The target is a DUF2155 domain-containing protein from Alphaproteobacteria. Its binding site combines a patch of strands, rich in aromatic side chains, with the surrounding loops. The binder is a 119-residue nanobody. Every structure and outcome here is a computational prediction, and none comes from an assay.

Target sequence: MRAFWLTLGLCLAAGAGAAQEVATVAQGAILRGLDKINGQASDLDLANGEMGAFGTLDVELGECRYPEGNPAGDSYAYLTIREQNGGAVVFSGWMLASSPALNALEHARYDIWVLRCKI

Starting nanobody: QVQLQESGGGLVQAGGSLRLSCAASGFTFIPEIMGWYRQAPGKEREFVAAIDIDGGTDYADSVKGRFTISRDNAKNTVYLQMNSLKPEDTAVYYCAAIDFWGTNFNAYWGQGTQVTVSS

Backbone model:
């Protein structure tokens, strides 16, 4: 355990810079949807590339990523959300589980956000 | 080469204030999200605050009302104003920058700055 860190101590030429976090691809994501009209919430359990429905929306997970060295630190999911029946894309981008107010779906009836990656 | 340089950490009495800064360089474009995480000894790294390129913010519940995140896009710098500090705020504070466009995603961490709050 601690021996691994001692062997990695040689790599910190990044002491004056930044360490790029390796964002490892997980197997999928757990999302939560809220219907703001009726107050009902439910979770969507999606594999990478899978689509699920919430209300009148289709929610597609591209992939979920997490920091390899700190899996509990955050989860990042790429989502494409559409109105059903071939409707418009209402959201496309990355959401962060730790910061659900950032890059949020802006929809009159529904909120959808990332809870965590499925590791 | 991406660099994140934290400053402003130190020792402060409970009830006091500190202002952390993190200057980012080496990005082709201004990072979409900048933020702060912290790690106390023996604990997992936890989210503190984040701010997007348009000034939208999100905070951990434990710091709401006491901490304020801001950014200066012209200087590519993020700040964390920490007021009403408590001993439980003692941690290494890490600057984070998250750069994404389309399906591309990269996250970066600084080396951290120590904040110690004495009783």
């Amino acid at each position: 355990m601690r021996a691994f860190w001692l062997t990695l101590g040689l790599c910190l030429a990044a002491g004056a810079g930044a360490a790029q976090e390796v964002a490892t691809v997980a197997q999928g994501a757990i999302l939560r949807g809220l219907d703001k009209i009726n107050g009902q919430a439910s979770d969507l359990d999606l594999a990478n590339g899978e689509m699920g429905a919430f209300g009148t929306l289709d929610v597609e997970l591209g992939e979920c990523r997490y920091p390899e060295g700190n899996p509990a630190g955050d989860s990042y999911a790429y989502l494409t959300i559409r109105e059903q029946n071939g409707g418009a894309v209402v959201f496309s981008g990355w959401m962060l589980a730790s910061s659900p107010a950032l890059n949020a779906l802006e929809h009159a009836r529904y909120d959808i956000w990332v809870l965590r990656c499925k590791i | 080469q991406v660099q994140l340089q934290e400053s402003g950490g130190g020792l402060v009495q409970a009830g006091g204030s500190l202002r952390l800064s993190c200057a980012a360089s080496g990005f082709t474009f201004i990072p979409e999200i900048m933020g702060w995480y912290r790690q106390a000894p023996g604990k997992e790294r936890e989210f503190v605050a984040a701010i997007d390129i348009d000034g939208g913010t999100d905070y951990a519940d434990s710091v709401k009302g006491r901490f304020t995140i801001s950014r200066d896009n012209a200087k590519n710098t993020v700040y964390l104003q920490m007021n009403s500090l408590k001993p439980e705020d003692t941690a290494v504070y890490y600057c984070a920058a998250i750069d994404f466009w389309g399906t591309n995603f990269n996250a970066y961490w600084g080396q951290g700055t120590q904040v110690t709050v004495s009783s």

Residues are numbered sequentially along each chain, without an antibody scheme. The nanobody's third binding loop, CDR3, starts out lying across the target's Tyr76, Tyr78, Trp94 and Leu96, while CDR1 and CDR2 meet the target loop around Leu102. Each design makes replacements in the best nanobody so far, called the template.

## Design 1: Positions 57 and 105

Phenylalanine goes in place of Thr57, which grazes the target's Ala101 and Leu102, and aspartate in place of Phe105, which rests against the target's Ala23, Tyr76 and Trp94. The pair is predicted to be detrimental to binding.

No reliable pose emerges. One plausible cost is putting a charge where a ring covers a hydrophobic surface.

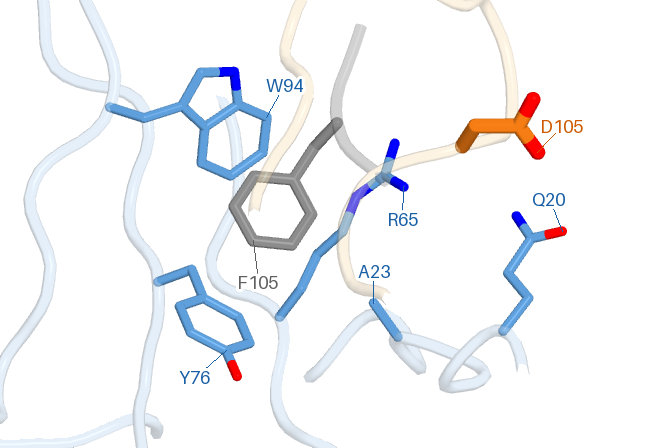
Aspartate in place of Phe105, overlaid on the template's pose near target Tyr76 and Trp94, with the old side chain gray, the new one orange and target residues blue. The close-ups each come from a single predicted structure, whose polar contacts are dashed; the description keeps to bonds found in a majority of the models.

## Design 2: Positions 100 and 102

This design has threonine in place of Phe100 and glutamate in place of Gly102. Both original residues meet the target's Trp94, the first by packing and the second through a backbone hydrogen bond. The computed binding verdict is unfavorable.

The complex cannot be modelled with confidence, but a small, polar threonine probably covers tryptophan less well than phenylalanine does.

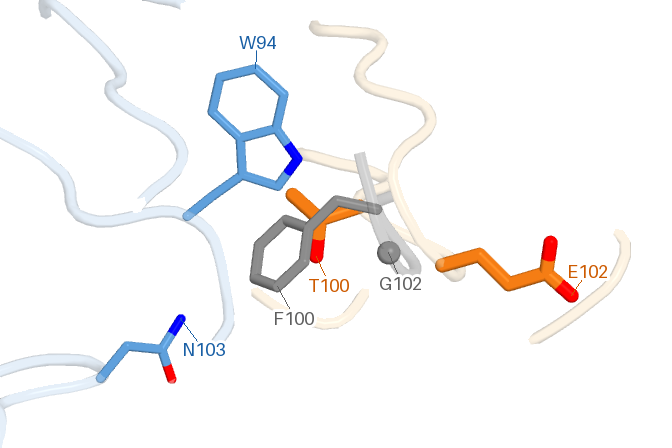
Threonine in place of Phe100 and glutamate in place of Gly102, with target Trp94 and Asn103.

## Design 3: Positions 98 and 108

Next come phenylalanine in place of Ile98, which touches the target's Leu96, and aspartate in place of Tyr108, which lies against the target's Gln20. According to the prediction, the binder becomes worse at holding the target.

With the pose uncertain, neither replacement can be singled out, though aspartate offers much less packing surface than tyrosine.

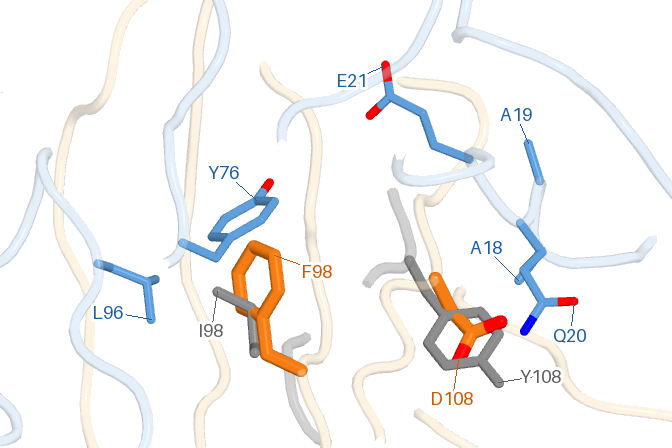
Phenylalanine in place of Ile98 and aspartate in place of Tyr108, with target Gln20, Tyr76 and Leu96.

## Design 4: Positions 51 and 100

Threonine goes in place of Ile51, which only brushes the target's Leu102, and glutamate in place of Phe100, a packing partner of the target's Trp94. Predicted binding worsens.

There is no dependable structure to inspect. As in design 2, the loss may reflect a polar side chain at position 100 facing an aromatic surface.

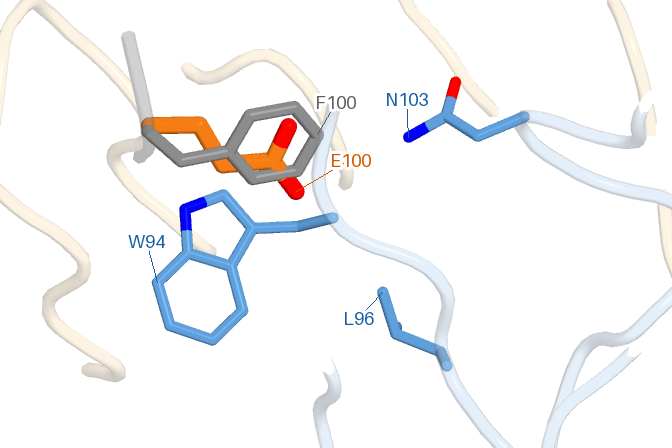
Glutamate in place of Phe100, overlaid on the template's pose near target Trp94, Leu96 and Asn103.

## Design 5: Positions 102 and 107

Asparagine appears in place of both Gly102 and Ala107. The glycine's backbone bonds to the target's Trp94, while the alanine touches the target's Glu21 and pairs with its backbone. Set against the template, the variant's computed affinity comes out behind.

Its contacts are unresolved, but either small residue may occupy a spot poorly suited to an amide.

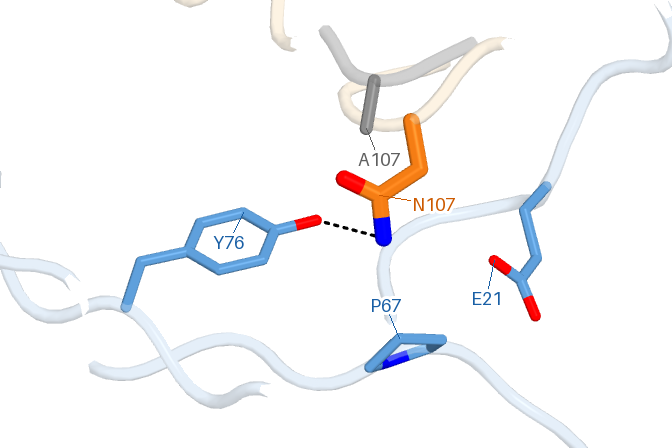
Asparagine in place of Ala107, with target Glu21, Pro67 and Tyr76.

## Design 6: Positions 58 and 102

Here asparagine stands in place of Asp58, and lysine in place of Gly102, beside the target's Trp94. The aspartate contacts the target's Ser99 and Ala101 and hydrogen-bonds to the latter's backbone. Engagement with the target is expected to be severely impaired.

No trustworthy pose explains the drop. Losing the aspartate's charge or the glycine's flexibility could contribute.

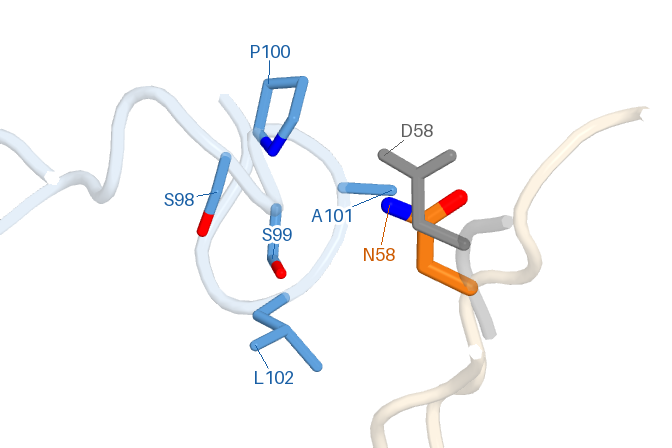
Asparagine in place of Asp58, beside the target loop from Ser98 to Leu102.

## Design 7: Positions 99 and 104

Leucine goes in place of Asp99, which has no lasting target contact, and aspartate in place of Asn104, which skims the target's Trp94. The pair is predicted to benefit binding, and this design becomes the template.

The binder's Asp104 forms a salt bridge with the target's Arg65 and a backbone hydrogen bond to its Trp94, while position 99 still makes no steady contact. Nearby, binder Phe100 reaches target Leu96 and binder Phe105 reaches target Arg65, although binder Asn106 loses its bond to target Gln20. Charge pairing is a likely contributor, but the leucine might also help by shaping the loop.

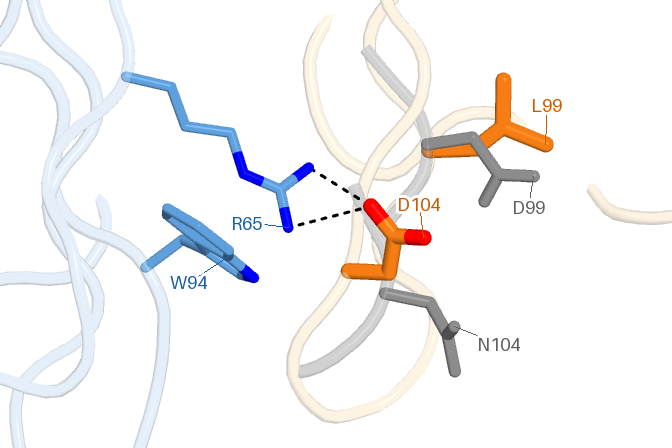
Leucine in place of Asp99 and aspartate in place of Asn104, with target Arg65 and Trp94.

## Design 8: Positions 103 and 105

This design puts methionine in place of Thr103, which leans on the target's Tyr78, and tyrosine in place of Phe105, which sits among the target's Arg65, Tyr76 and Trp94. The predicted verdict is strongly unfavorable.

The binder cannot be placed confidently. Both side chains grow, so crowding is possible, as is a cost for burying the tyrosine's hydroxyl.

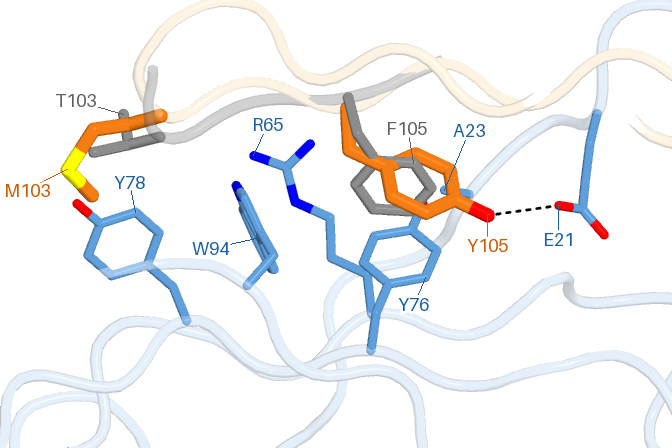
Methionine in place of Thr103 and tyrosine in place of Phe105, with target Arg65, Tyr76, Tyr78 and Trp94.

## Design 9: Positions 98 and 103

Phenylalanine goes in place of Ile98, next to the target's Leu96, and proline in place of Thr103, next to the target's Tyr78. The prediction makes this binder far worse at holding the target.

Both contacts survive, and the new ring also reaches the target's Tyr76, so the contacts do not explain the loss. Proline may restrict the loop's backbone in an unhelpful way.

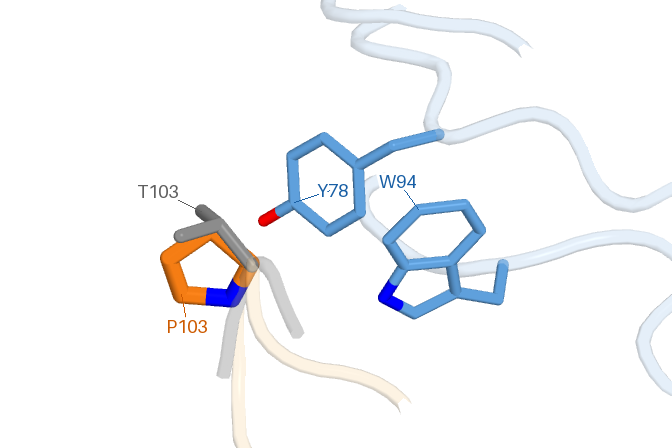
Proline in place of Thr103, with target Tyr78 and Trp94.

## Design 10: Positions 98 and 100

Phenylalanine in place of Ile98 now comes with methionine in place of Phe100. Both outgoing residues touch the target's Leu96, and the latter also touches its Trp94. Predicted binding improves greatly, and both replacements enter the template.

The binder's Phe98 spans target Tyr76 and Leu96, and its Met100 lies against target Trp94. Hydrogen bonds appear from the binder's Thr103 backbone to target Trp94, its Phe105 backbone to target Arg65, and its Asn106 to target Gln20. The salt bridge and the ring's packing against target Arg65 disappear.

Since Phe98 also occurs in designs 3 and 9, its company evidently matters. Perhaps a flexible methionine leaves room for the new ring.

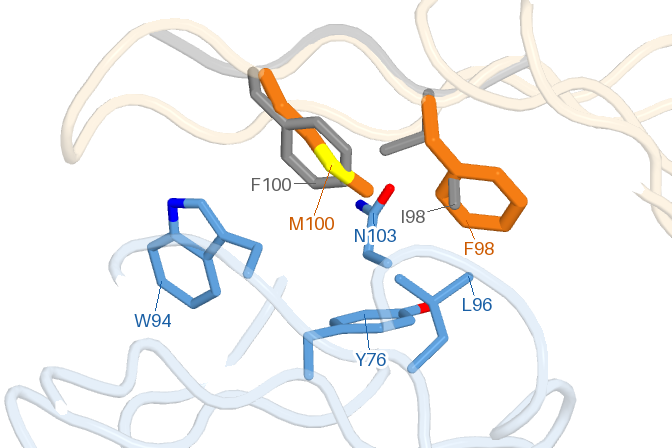
Phenylalanine in place of Ile98 and methionine in place of Phe100, with target Tyr76, Trp94 and Leu96.

## Design 11: Positions 57 and 102

Leucine goes in place of Thr57, at the fringe of the target's Ala101 and Leu102, and phenylalanine in place of Gly102, now only grazing the target's Tyr78 and Trp94. Modelled affinity falls behind the template's.

The leucine stays peripheral. The binder's Phe102 makes a backbone hydrogen bond to target Trp94, but its Thr103 loses one. The added hydrophobic bulk seems to find little to cover.

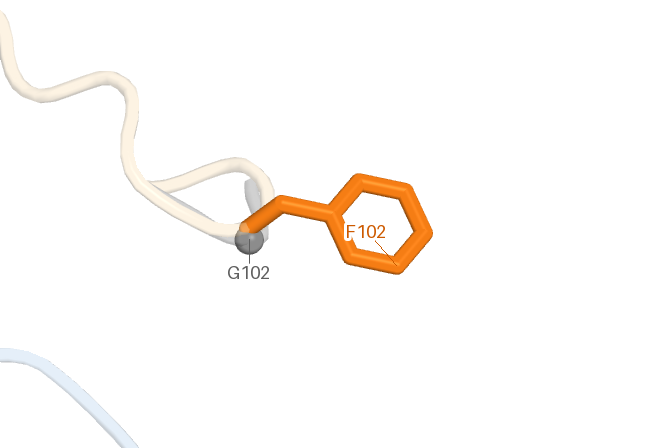
Phenylalanine in place of Gly102, with no target residue close enough to draw.

## Design 12: Positions 105 and 107

This design has leucine in place of Phe105 and valine in place of Ala107. The phenylalanine contacts the target's Tyr76 and Trp94 and bonds through its backbone to target Arg65, while the alanine pairs with target Glu21. Engagement is expected to be enhanced, and the design becomes the template.

All those contacts persist, and the valine adds packing against target Tyr76. Branched aliphatic side chains may fit together better around that ring, though their separate contributions are unknown.

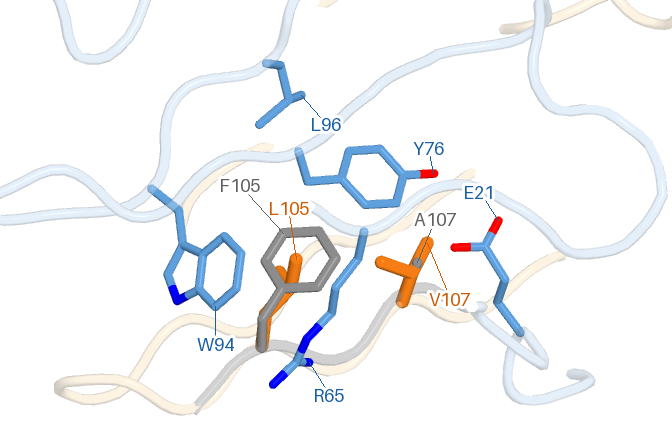
Leucine in place of Phe105 and valine in place of Ala107, with target Glu21, Arg65, Tyr76 and Trp94.

## Design 13: Positions 52 and 58

Asparagine goes in place of Asp52, which touches the target's Leu102, and glutamate in place of Asp58, which meets the target's Ser99 and Ala101. The pair is predicted to be roughly neutral for binding, so the template stays.

The asparagine adds a hydrogen bond to the backbone of target Leu102, the glutamate also reaches that residue, and binder Phe47 picks up target Ser99. The cost of shedding water or ordering a longer side chain may offset these additions.

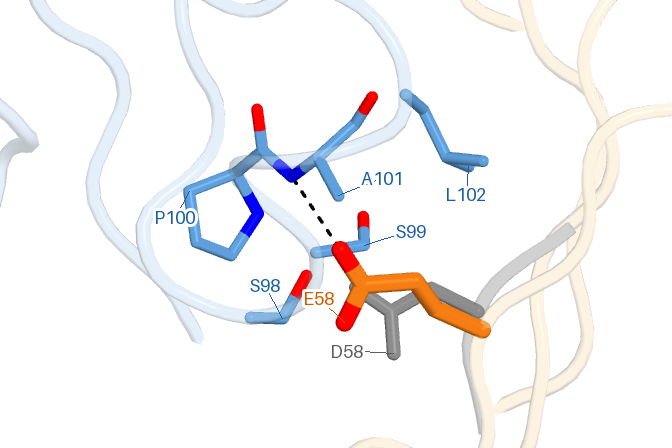
Glutamate in place of Asp58, with target Ser99, Ala101 and Leu102.

## Design 14: Positions 103 and 107

Alanine stands in place of Thr103, which contacts the target's Tyr78 and Trp94, and leucine in place of Val107, which contacts the target's Glu21 and Tyr76. The computed verdict is unfavorable.

The alanine still touches target Tyr78, but the backbone bond to target Trp94 shifts to binder Gly102. The leucine keeps its backbone pairing and aromatic contact yet stops packing against target Glu21. A poorer local fit may outweigh a new contact between binder Glu44 and target Asn70.

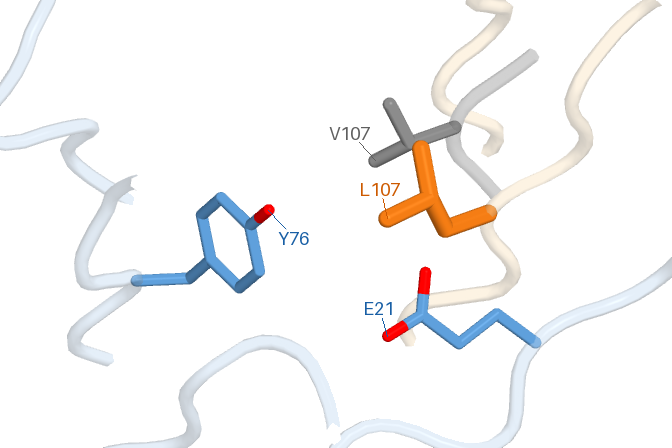
Leucine in place of Val107, with target Glu21 and Tyr76.

## Design 15: Positions 105 and 106

Tryptophan goes in place of Leu105, which nestles against the target's Tyr76 and Trp94, and glutamine in place of Asn106, which hydrogen-bonds to the target's Gln20. According to the prediction, the binder holds the target far less well.

No convincing pose results. Tryptophan may be too bulky here, and the longer glutamine may misplace the amide.

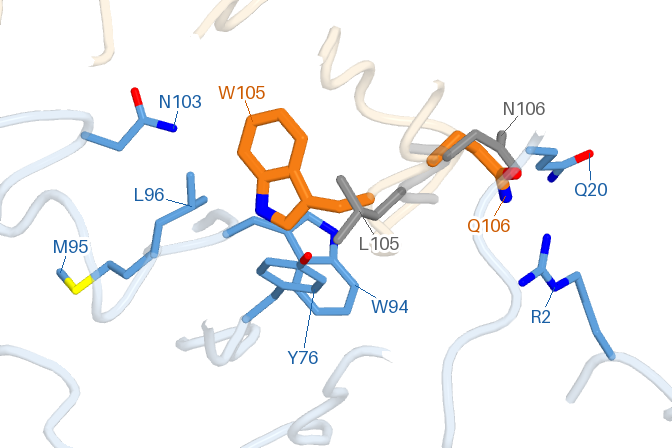
Tryptophan in place of Leu105 and glutamine in place of Asn106, overlaid on the template's pose near target Gln20, Tyr76 and Trp94.

## Design 16: Positions 32 and 108

This design puts aspartate in place of Glu32, which brushes the target's Asn103, and phenylalanine in place of Tyr108, which lies on the target's Ala18 and Gln20. Engagement is expected to be about the same, and the template is kept.

The aspartate has no stable contact, the phenylalanine keeps the ring's partners, and binder Gly102 gains a backbone bond to target Trp94. The tyrosine's hydroxyl appears dispensable.

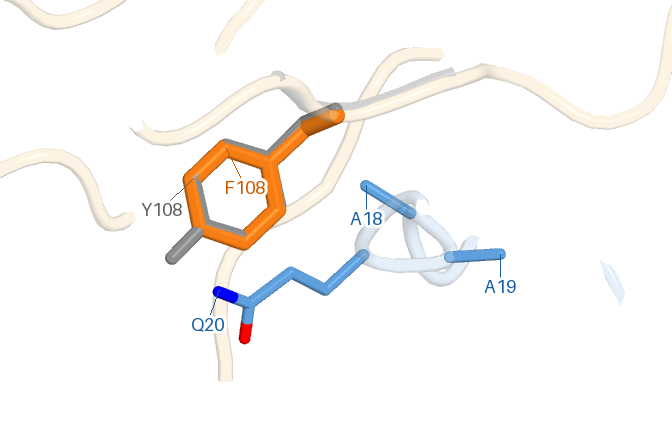
Phenylalanine in place of Tyr108, with target Ala18, Ala19 and Gln20.

## What the predictions favor

Design 12 is the best overall, with a confidently modelled interface and far better predicted binding than the starting nanobody. It carries Phe98, Leu99, Met100, Asp104, Leu105 and Val107.

Final sequence: QVQLQESGGGLVQAGGSLRLSCAASGFTFIPEIMGWYRQAPGKEREFVAAIDIDGGTDYADSVKGRFTISRDNAKNTVYLQMNSLKPEDTAVYYCAAFLMWGTDLNVYWGQGTQVTVSS

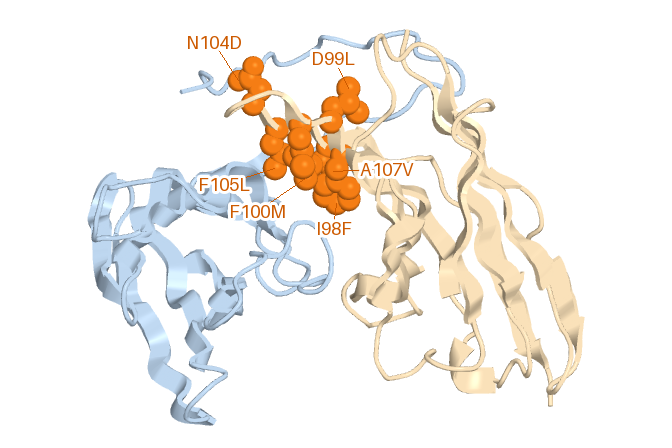
The final complex, with the target pale blue, the binder pale orange and side chains that differ from the start as orange spheres.

CDR3 carries most of the interface. Replacements come in pairs, so preferences at single positions are inferences. The predictions favor hydrophobic cover for the target's Tyr76, Trp94 and Leu96: a binder ring at 98 together with methionine at 100, leucine at 105 and compact valine at 107. They also favor aspartate at 104 together with leucine at 99, although the salt bridge does not persist.

Backbone hydrogen bonds frame this patch, linking binder positions 103 to 105 with target Trp94 and Arg65, and binder Val107 and Trp109 with target Glu21 and Ala19. The binder's Asn106 and a ring at 108 attend to target Gln20. Its Ile33, Asp52 and Asp58 hold the loop around target Leu102, where conservative replacement of the two aspartates makes little predicted difference.

The predictions argue against polar side chains at binder position 100, aspartate at 105 or 108, and rings larger than phenylalanine at 105. Every design replacing the binder's Gly102 or Thr103 also falls behind, so they favor leaving those two residues alone and fitting nonpolar side chains closely to the target's aromatic patch.